# Designing a nanobody against a helix-turn-helix domain: a residue-by-residue review

The surface covered by this binder is a mixed one: greasy side chains on the target's helices, a connecting loop beside them, and charged residues of both signs around the edges. It belongs to a helix-turn-helix domain protein from Planctomycetota, a fold best known for binding DNA. The binder is a nanobody, which reaches the target with three variable loops. Every structure and every outcome below was computed; nothing was measured at the bench, so whether any of these designs really binds is unknown.

Target sequence: MPKLSQYLTIKEAAEYLGVSQNTLRNWGRDQKIPMHRNPINGYRLFRKSDLDEILNATGQPVTAKYGTKPR

Starting nanobody sequence: QVQLQESGGGLVQAGGSLRLSCAVSGSTGLILSLDWYRQAPGKQRELVASLGYFYGATYADSVKGRFTITRDNAKNTVYLQMNSLKPEDTAVYYCHASIVVYRGRLHSEDYWGQGTQVTVSS

Structure prediction before any mutation:
């Protein structure tokens, strides 16, 4: 099976979930969802599999792409 | 529509134990956290224990080692086991849930129970 260690930046994750970047930043700060740091530049990263769990649990489609969700 | 209903409060002597329960009904989203807060008369409400969907349990320093938060996913119920109770634990204990719901977009919503009184006599 392929390893899917796909990480999204805060902008990409926010677009993927359809929430504001500030909402996602607060969720990470408050340990509501796992937030990781890029070891080179320190940027916030979110594992796509964790975001997919949120989408699945709320009845939303999961896609192979990140970014803007269908309207 | 989401309802949180606490139970298990009461009067207990110092050193005793109580187990609080919080039943969650009507949820249509992802529960990101289930939490216990408490509020003593004249004091601000404080977080006592939290159980996160992606993380485990966390505790206020004042209750570490004495209180344990657990969840029965099949019953959609969270518990707070309170051991070695002290008079300063006397408070109204509130169940709280942070839930992600879809309402045209994803939103985070907070829900509170009505509270249950815990009284610890010396």
């Amino acid at each position: 099976m392929p390893k899917l260690s796909q990480y999204l930046t805060i902008k990409e994750a926010a677009e993927y979930l359809g929430v504001s970047q500030n909402t996602l930043r607060n969720w990470g700060r408050d340990q509501k969802i796992p937030m990781h740091r890029n070891p080179i530049n320190g940027y916030r990263l979110f594992r796509k599999s964790d975001l997919d769990e949120i989408l699945n649990a709320t009845g939303q489609p999961v896609t192979a792409k990140y970014g803007t969700k269908p309207r | 529509q989401v309802q949180l209903q606490e139970s298990g409060g009461g009067l207990v002597q110092a050193g005793g134990s109580l187990r609080l329960s919080c039943a969650v009904s009507g949820s249509t989203g992802l529960i990101l956290s289930l939490d216990w807060y408490r509020q003593a008369p004249g004091k601000q409400r404080e977080l006592v224990a939290s159980l996160g969907y992606f993380y485990g349990a966390t505790y206020a320093d004042s209750v570490k080692g004495r209180f344990t938060i657990t969840r029965d996913n099949a019953k959609n119920t969270v518990y707070l086991q309170m051991n070695s109770l002290k008079p300063e634990d006397t408070a109204v204990y509130y169940c709280h849930a942070s839930i992600v719901v879809y309402r045209g977009r994803l939103h985070s919503e907070d829900y509170w129970g009505q509270g249950t009184q815990v009284t610890v006599s010396s």

Residues are numbered sequentially along each chain, so nanobody numbers may differ from the usual antibody schemes. In the starting model, the first loop's Leu30 lay against the target's Ile54 and Ala57. The second loop's Phe54 reached the target's Ile33, Pro34, Asp50, Glu53 and Ile54. The third loop touched Trp27, Lys32, Thr58 and Gln60, among others. This was the first working design.

## 1. Phenylalanine 54 to isoleucine, tyrosine 102 to phenylalanine

This variant was predicted to bind far worse, and the working design was kept. Phe54, in the second loop, had covered a broad patch from the target's Ile33 and Pro34 to Ile54, while Tyr102, in the third loop, rested on Gln60. The model could not place the new variant with confidence, so its contacts cannot be read. Isoleucine lacks the flat aromatic ring, which may have mattered, but the two substitutions were not separated here.

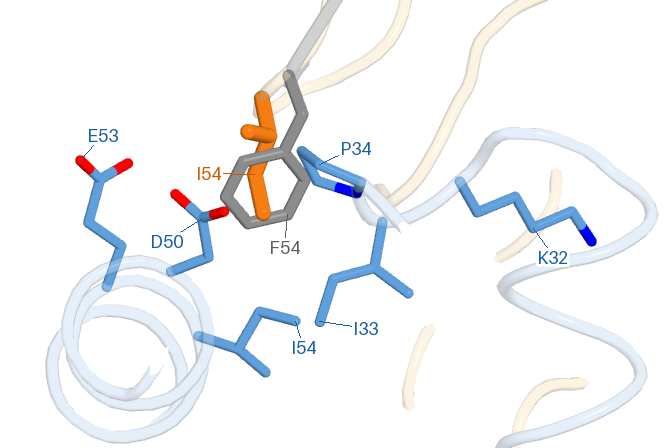
Phenylalanine 54 to isoleucine, old side chain gray and new one orange, with the target's Ile33, Pro34, Asp50 and Ile54 among the residues in blue. These views use one predicted model apiece and draw its polar contacts as dashes; a bond that most other predictions lack is treated as absent in the text.

## 2. Tyrosine 53 to arginine, serine 108 to threonine

The modelled interaction got weaker, so this pair was not carried forward. Tyr53, in the second loop, had hydrogen-bonded to the target's Glu53. Arginine replaced that with a salt bridge, a sensible match of opposite charges. Thr108, in the third loop, hydrogen-bonded to Trp27, where serine had only packed. Elsewhere, however, Leu32 lost Trp27, Phe54 lost Ile54 and Val100 lost Thr58. Those lost greasy contacts may have outweighed the new polar ones.

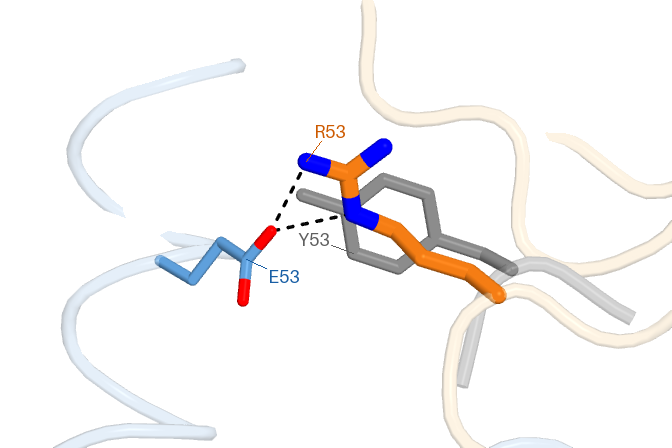
Tyrosine 53 to arginine beside the target's Glu53.

## 3. Tyrosine 53 to leucine, serine 108 to threonine

Against the same working design, this variant scored far below in the predictions and was set aside. Leucine cannot form the side-chain hydrogen bond that tyrosine can, which may have left the target's charged Glu53 without a partner. No reliable placement came out of the model, so the fate of Thr108 near Trp27 is also unknown, and the blame cannot be divided with certainty.

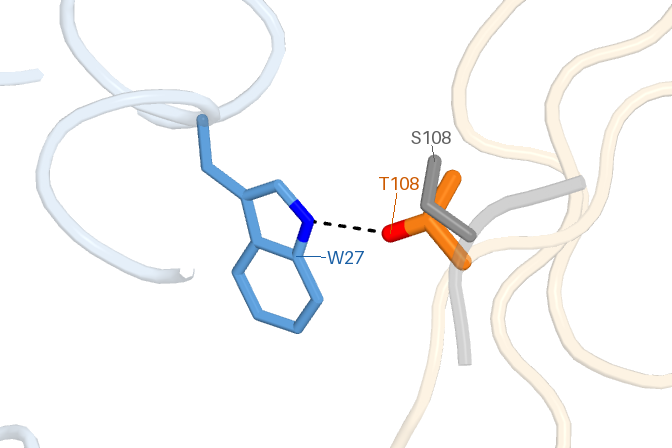
Serine 108 to threonine beside the target's Trp27.

## 4. Serine 98 to aspartate, serine 108 to threonine

This variant was predicted to bind better and became the working design. Ser98, in the third loop, had hydrogen-bonded to and packed against the target's Lys32; Asp98 formed a salt bridge with it instead. Thr108 still packed on Trp27, as serine had. The gain came despite Leu32 and Val100 losing Trp27, and Val100 losing Thr58. Opposite charges at Lys32 offer a likely reason, though threonine's share is unresolved.

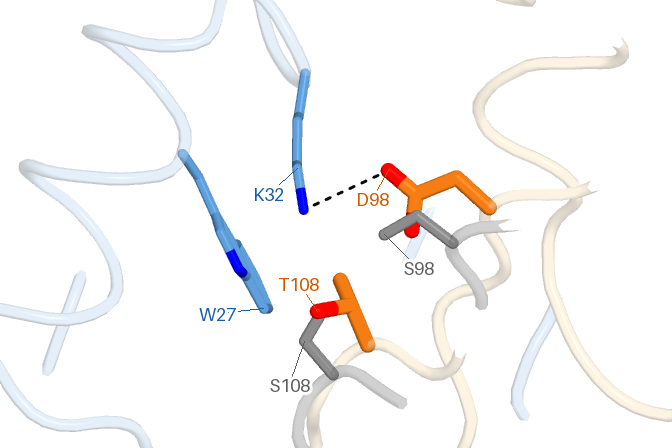
Serine 98 to aspartate and serine 108 to threonine, with the target's Lys32 and Trp27.

## 5. Glycine 29 to histidine

The prediction put this variant far below the working design, which stayed in place. Gly29, in the first loop, had only grazed the target's Ala57 and Thr58. Histidine made no steady contact with the target at all, although Val100 regained Thr58. A plausible reading is that the added bulk was poorly accommodated where glycine had brought no side chain.

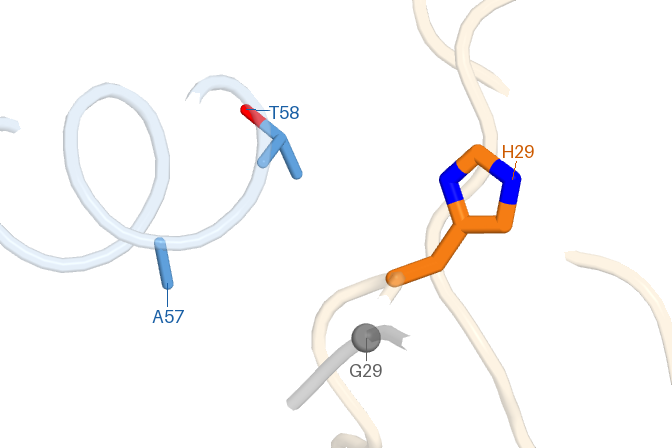
Glycine 29 to histidine near the target's Ala57 and Thr58.

## 6. Phenylalanine 54 to leucine

Here a single substitution made the modelled interaction much weaker, and it was dropped. In the working design Phe54 packed on the target's Ile33, Pro34 and Asp50. Leucine is also greasy, yet the model gave no trustworthy pose for it. Since hydrophobic character was retained, the missing aromatic ring is the likelier cause.

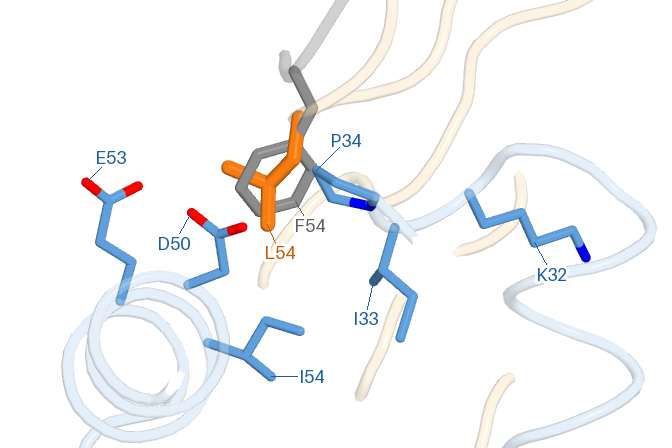
Phenylalanine 54 to leucine, with the target's Ile33, Pro34, Asp50 and Ile54 among the residues drawn.

## 7. Arginine 105 to glycine, threonine 108 to serine

This variant was predicted to bind worse than the working design, which was retained. Both positions are in the third loop. Arg105 had only skimmed the target's Gly18, and glycine lost even that. Ser108 still packed on Trp27, and Val100 gained a contact there. The listed contacts do not account for the drop, nor do they show which substitution caused it.

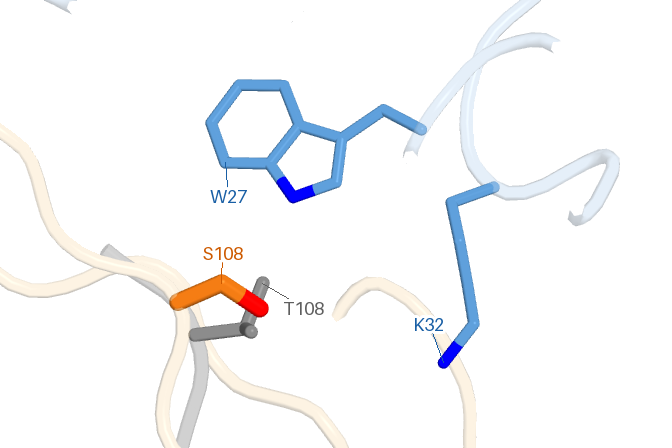
Threonine 108 to serine, with the target's Trp27 and Lys32.

## 8. Leucine 30 to arginine, phenylalanine 54 to tyrosine

The pair scored far below the working design in the predictions and went no further. Leu30 had packed on the target's Ile54 and Ala57, and Phe54 on Ile33, Pro34 and Asp50. The new complex had no dependable pose. Placing a charged arginine against greasy Ile54 and Ala57 is one likely problem; tyrosine's added hydroxyl may be another, and the pair leaves them tangled.

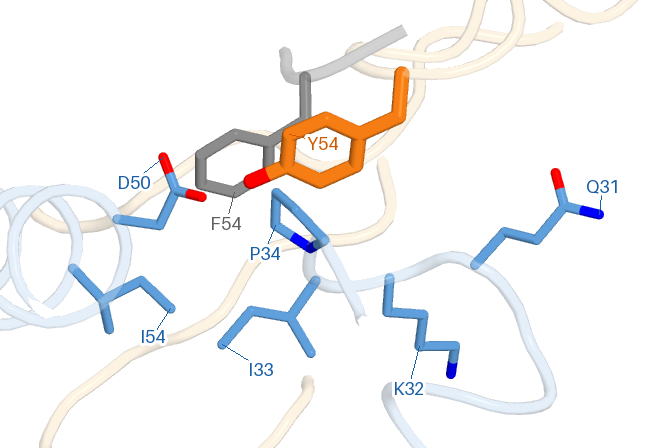
Phenylalanine 54 to tyrosine, with the target's Gln31, Ile33, Pro34 and Asp50 among the residues drawn.

## 9. Tyrosine 53 to histidine, valine 101 to asparagine

The modelled interaction got stronger, and both substitutions were carried forward. His53 kept a hydrogen bond to the target's Glu53. Asn101, in the third loop, stayed at the margin of Thr58, just as valine had. Around them, Val100 and Leu106 gained Ile54 and Thr108 gained Lys32, while Phe54 gave up Ile33. The extra contacts on Ile54 may have helped, but the contributions of the two substitutions remain unseparated.

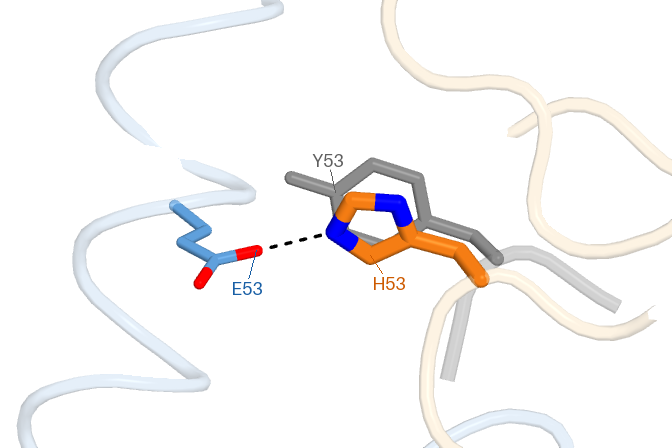
Tyrosine 53 to histidine beside the target's Glu53.

## 10. Glycine 29 to serine, arginine 105 to tyrosine

This variant was predicted to bind far worse, leaving the working design unchanged. Ser29 grazed the target's Ala57 and Thr58 much as glycine had, while Tyr105 lost the faint touch on Gly18. Several contacts were even gained: Phe54 on Ile33, Tyr55 on Gln31 and Leu106 on Val19. Only Thr108's packing on Lys32 was lost. These contacts do not explain so large a fall.

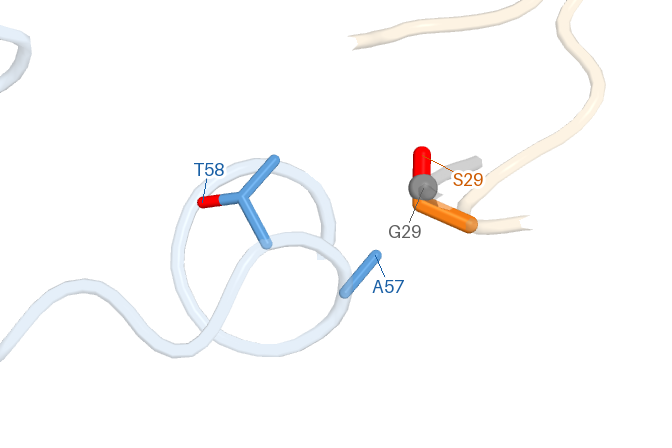
Glycine 29 to serine near the target's Ala57 and Thr58.

## 11. Glycine 52 to lysine

Predicted binding improved with this lone substitution, which entered the working design. Gly52, in the second loop, had made no steady contact; Lys52 packed on the target's Gln31. Nearby, His53 packed on Glu53, Phe54 recovered Ile33 and Tyr55 gained Gln31. A long, polar side chain probably suited this polar stretch of the loop.

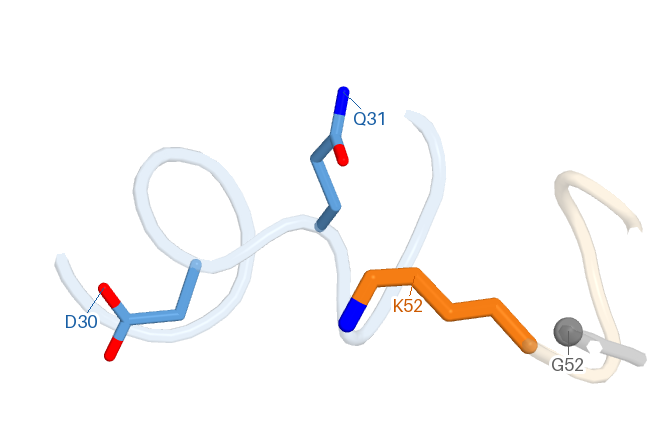
Glycine 52 to lysine, with the target's Asp30 and Gln31.

## 12. Tyrosine 102 to phenylalanine

This variant scored level with the working design in the predictions, which was therefore left alone. Phenylalanine packed on the target's Gln60 just as tyrosine had. The two differ only by a hydroxyl, so that group seems to add little here.

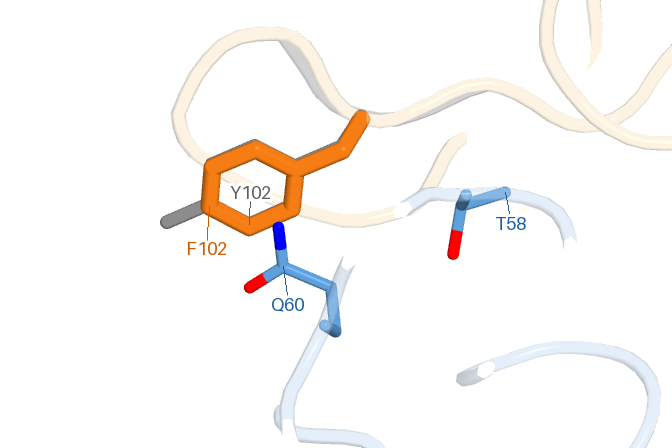
Tyrosine 102 to phenylalanine, with the target's Thr58 and Gln60.

## 13. Leucine 30 to tyrosine, aspartate 98 to glycine

The modelled interaction became much weaker, and neither substitution was kept. Leu30 had packed on the target's Ile54 and Ala57, and Asp98 had held a salt bridge to Lys32. Glycine has no side chain to make that bridge, a likely cost. Tyrosine's effect cannot be isolated, because the model produced no confident placement.

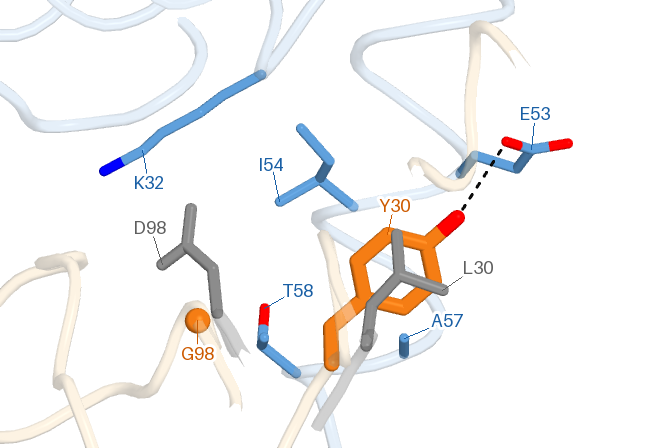
Leucine 30 to tyrosine and aspartate 98 to glycine, with the target's Ile54, Ala57 and Lys32 among the residues drawn.

## 14. Leucine 30 to glutamate

This variant was predicted to bind far worse, and the working design stood. Glutamate still packed on the target's Ala57 but lost Ile54, and its negative charge sat close to that of Glu53. Asp98 packed on Lys32 and Thr108 hydrogen-bonded to it, without making up the loss. Putting a charge where a greasy side chain had been is the probable fault, made worse by the like charge nearby.

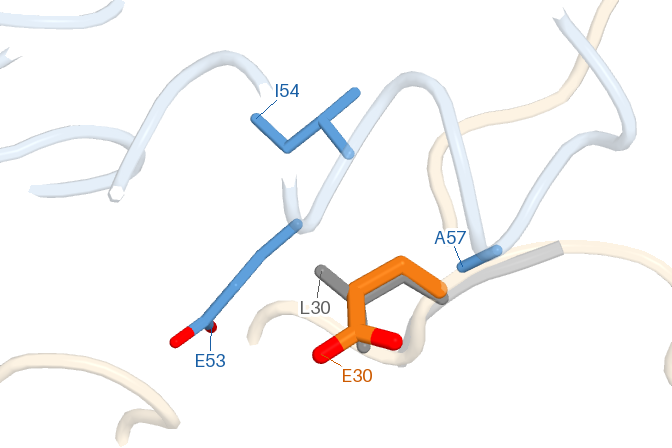
Leucine 30 to glutamate, with the target's Glu53, Ile54 and Ala57.

## 15. Tyrosine 102 to glutamine

The predictions placed this variant below the working design, so tyrosine remained. Glutamine gained a hydrogen bond to the target's Thr58 and packed on both Thr58 and Gln60, and Thr108 hydrogen-bonded to Lys32. On contacts alone it looked richer. The loss of the aromatic ring may explain why it nonetheless fell short.

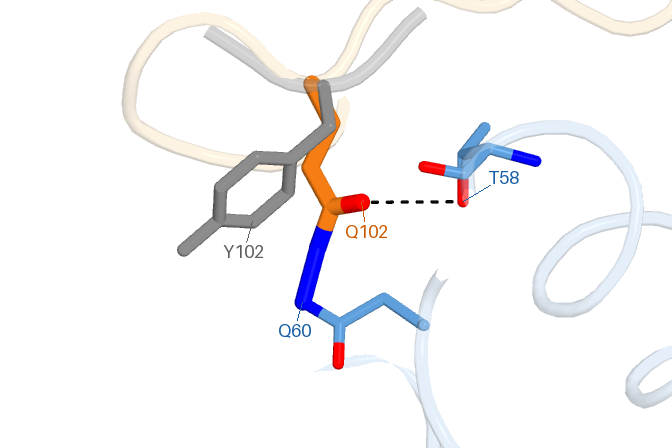
Tyrosine 102 to glutamine, with the target's Thr58 and Gln60.

## 16. Aspartate 98 to tryptophan

Predicted binding was worse, and aspartate was retained. Tryptophan packed on the target's Lys32 but, being uncharged, could not keep the salt bridge. That lost charge pairing is the simplest explanation: a large surface did not replace it.

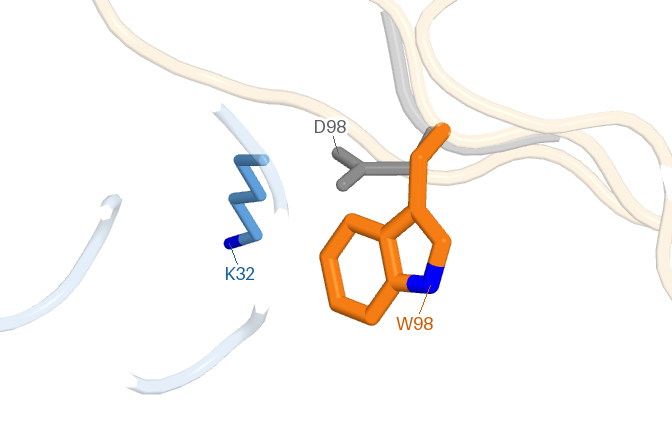
Aspartate 98 to tryptophan beside the target's Lys32.

## 17. Tyrosine 102 to leucine

This variant was also predicted to bind worse than the working design, which did not change. Leucine only brushed the target's Thr58 and Gln60, where tyrosine had packed on Gln60. Thr108 gained a hydrogen bond to Lys32, but that was not enough. Greasiness without an aromatic ring seems a poor substitute here.

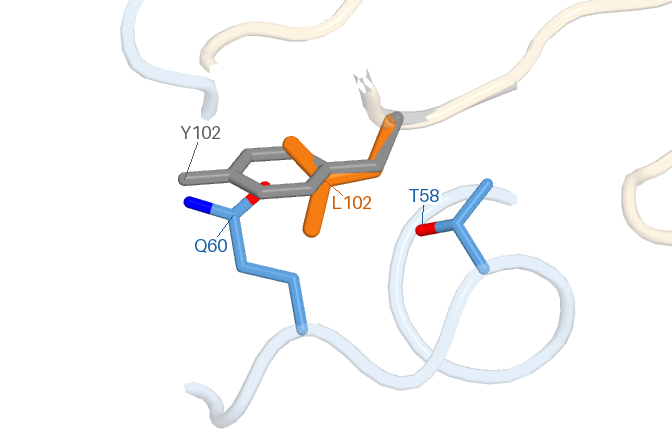
Tyrosine 102 to leucine, with the target's Thr58 and Gln60.

## The final design

The best design overall was the one completed by lysine 52. It also carried histidine 53, aspartate 98, asparagine 101 and threonine 108, and was predicted to bind far better than the starting nanobody, with a confident modelled interface.

Final nanobody sequence: QVQLQESGGGLVQAGGSLRLSCAVSGSTGLILSLDWYRQAPGKQRELVASLKHFYGATYADSVKGRFTITRDNAKNTVYLQMNSLKPEDTAVYYCHADIVNYRGRLHTEDYWGQGTQVTVSS

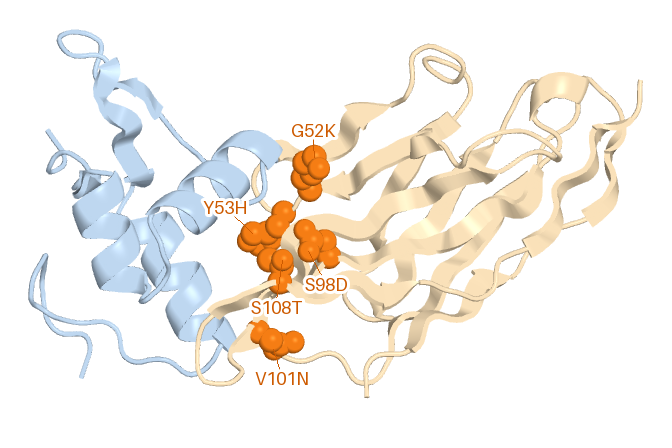
The whole final complex, target pale blue and nanobody pale orange, with the side chains that differ from the start as orange spheres.

## What this target wants from a binder

The predictions favor a greasy core with well-matched polar contacts around it. Binder position 30 should stay leucine, against the target's Ile54 and Ala57: glutamate alone was very costly, and arginine and tyrosine failed in pairs. Position 54 wants phenylalanine over Ile33, Pro34, Asp50 and Ile54; leucine alone was a large setback, and isoleucine and tyrosine fared no better in company. Position 102 needs an aromatic ring near Gln60, with or without the hydroxyl.

Around that core, position 98 favors a negative charge facing Lys32, and position 52 a lysine along Gln31. Position 53 seems to want a side chain that can hydrogen-bond to Glu53. Histidine did best, though alongside asparagine 101, and arginine's salt bridge did not bring a gain. Glycine 29 is best left alone, since histidine there was very damaging. The evidence on positions 105 and 108 is weaker, because their substitutions always came with others.

The broader caution is that a new contact is not automatically a gain: several variants added hydrogen bonds or packing and were still predicted to bind worse.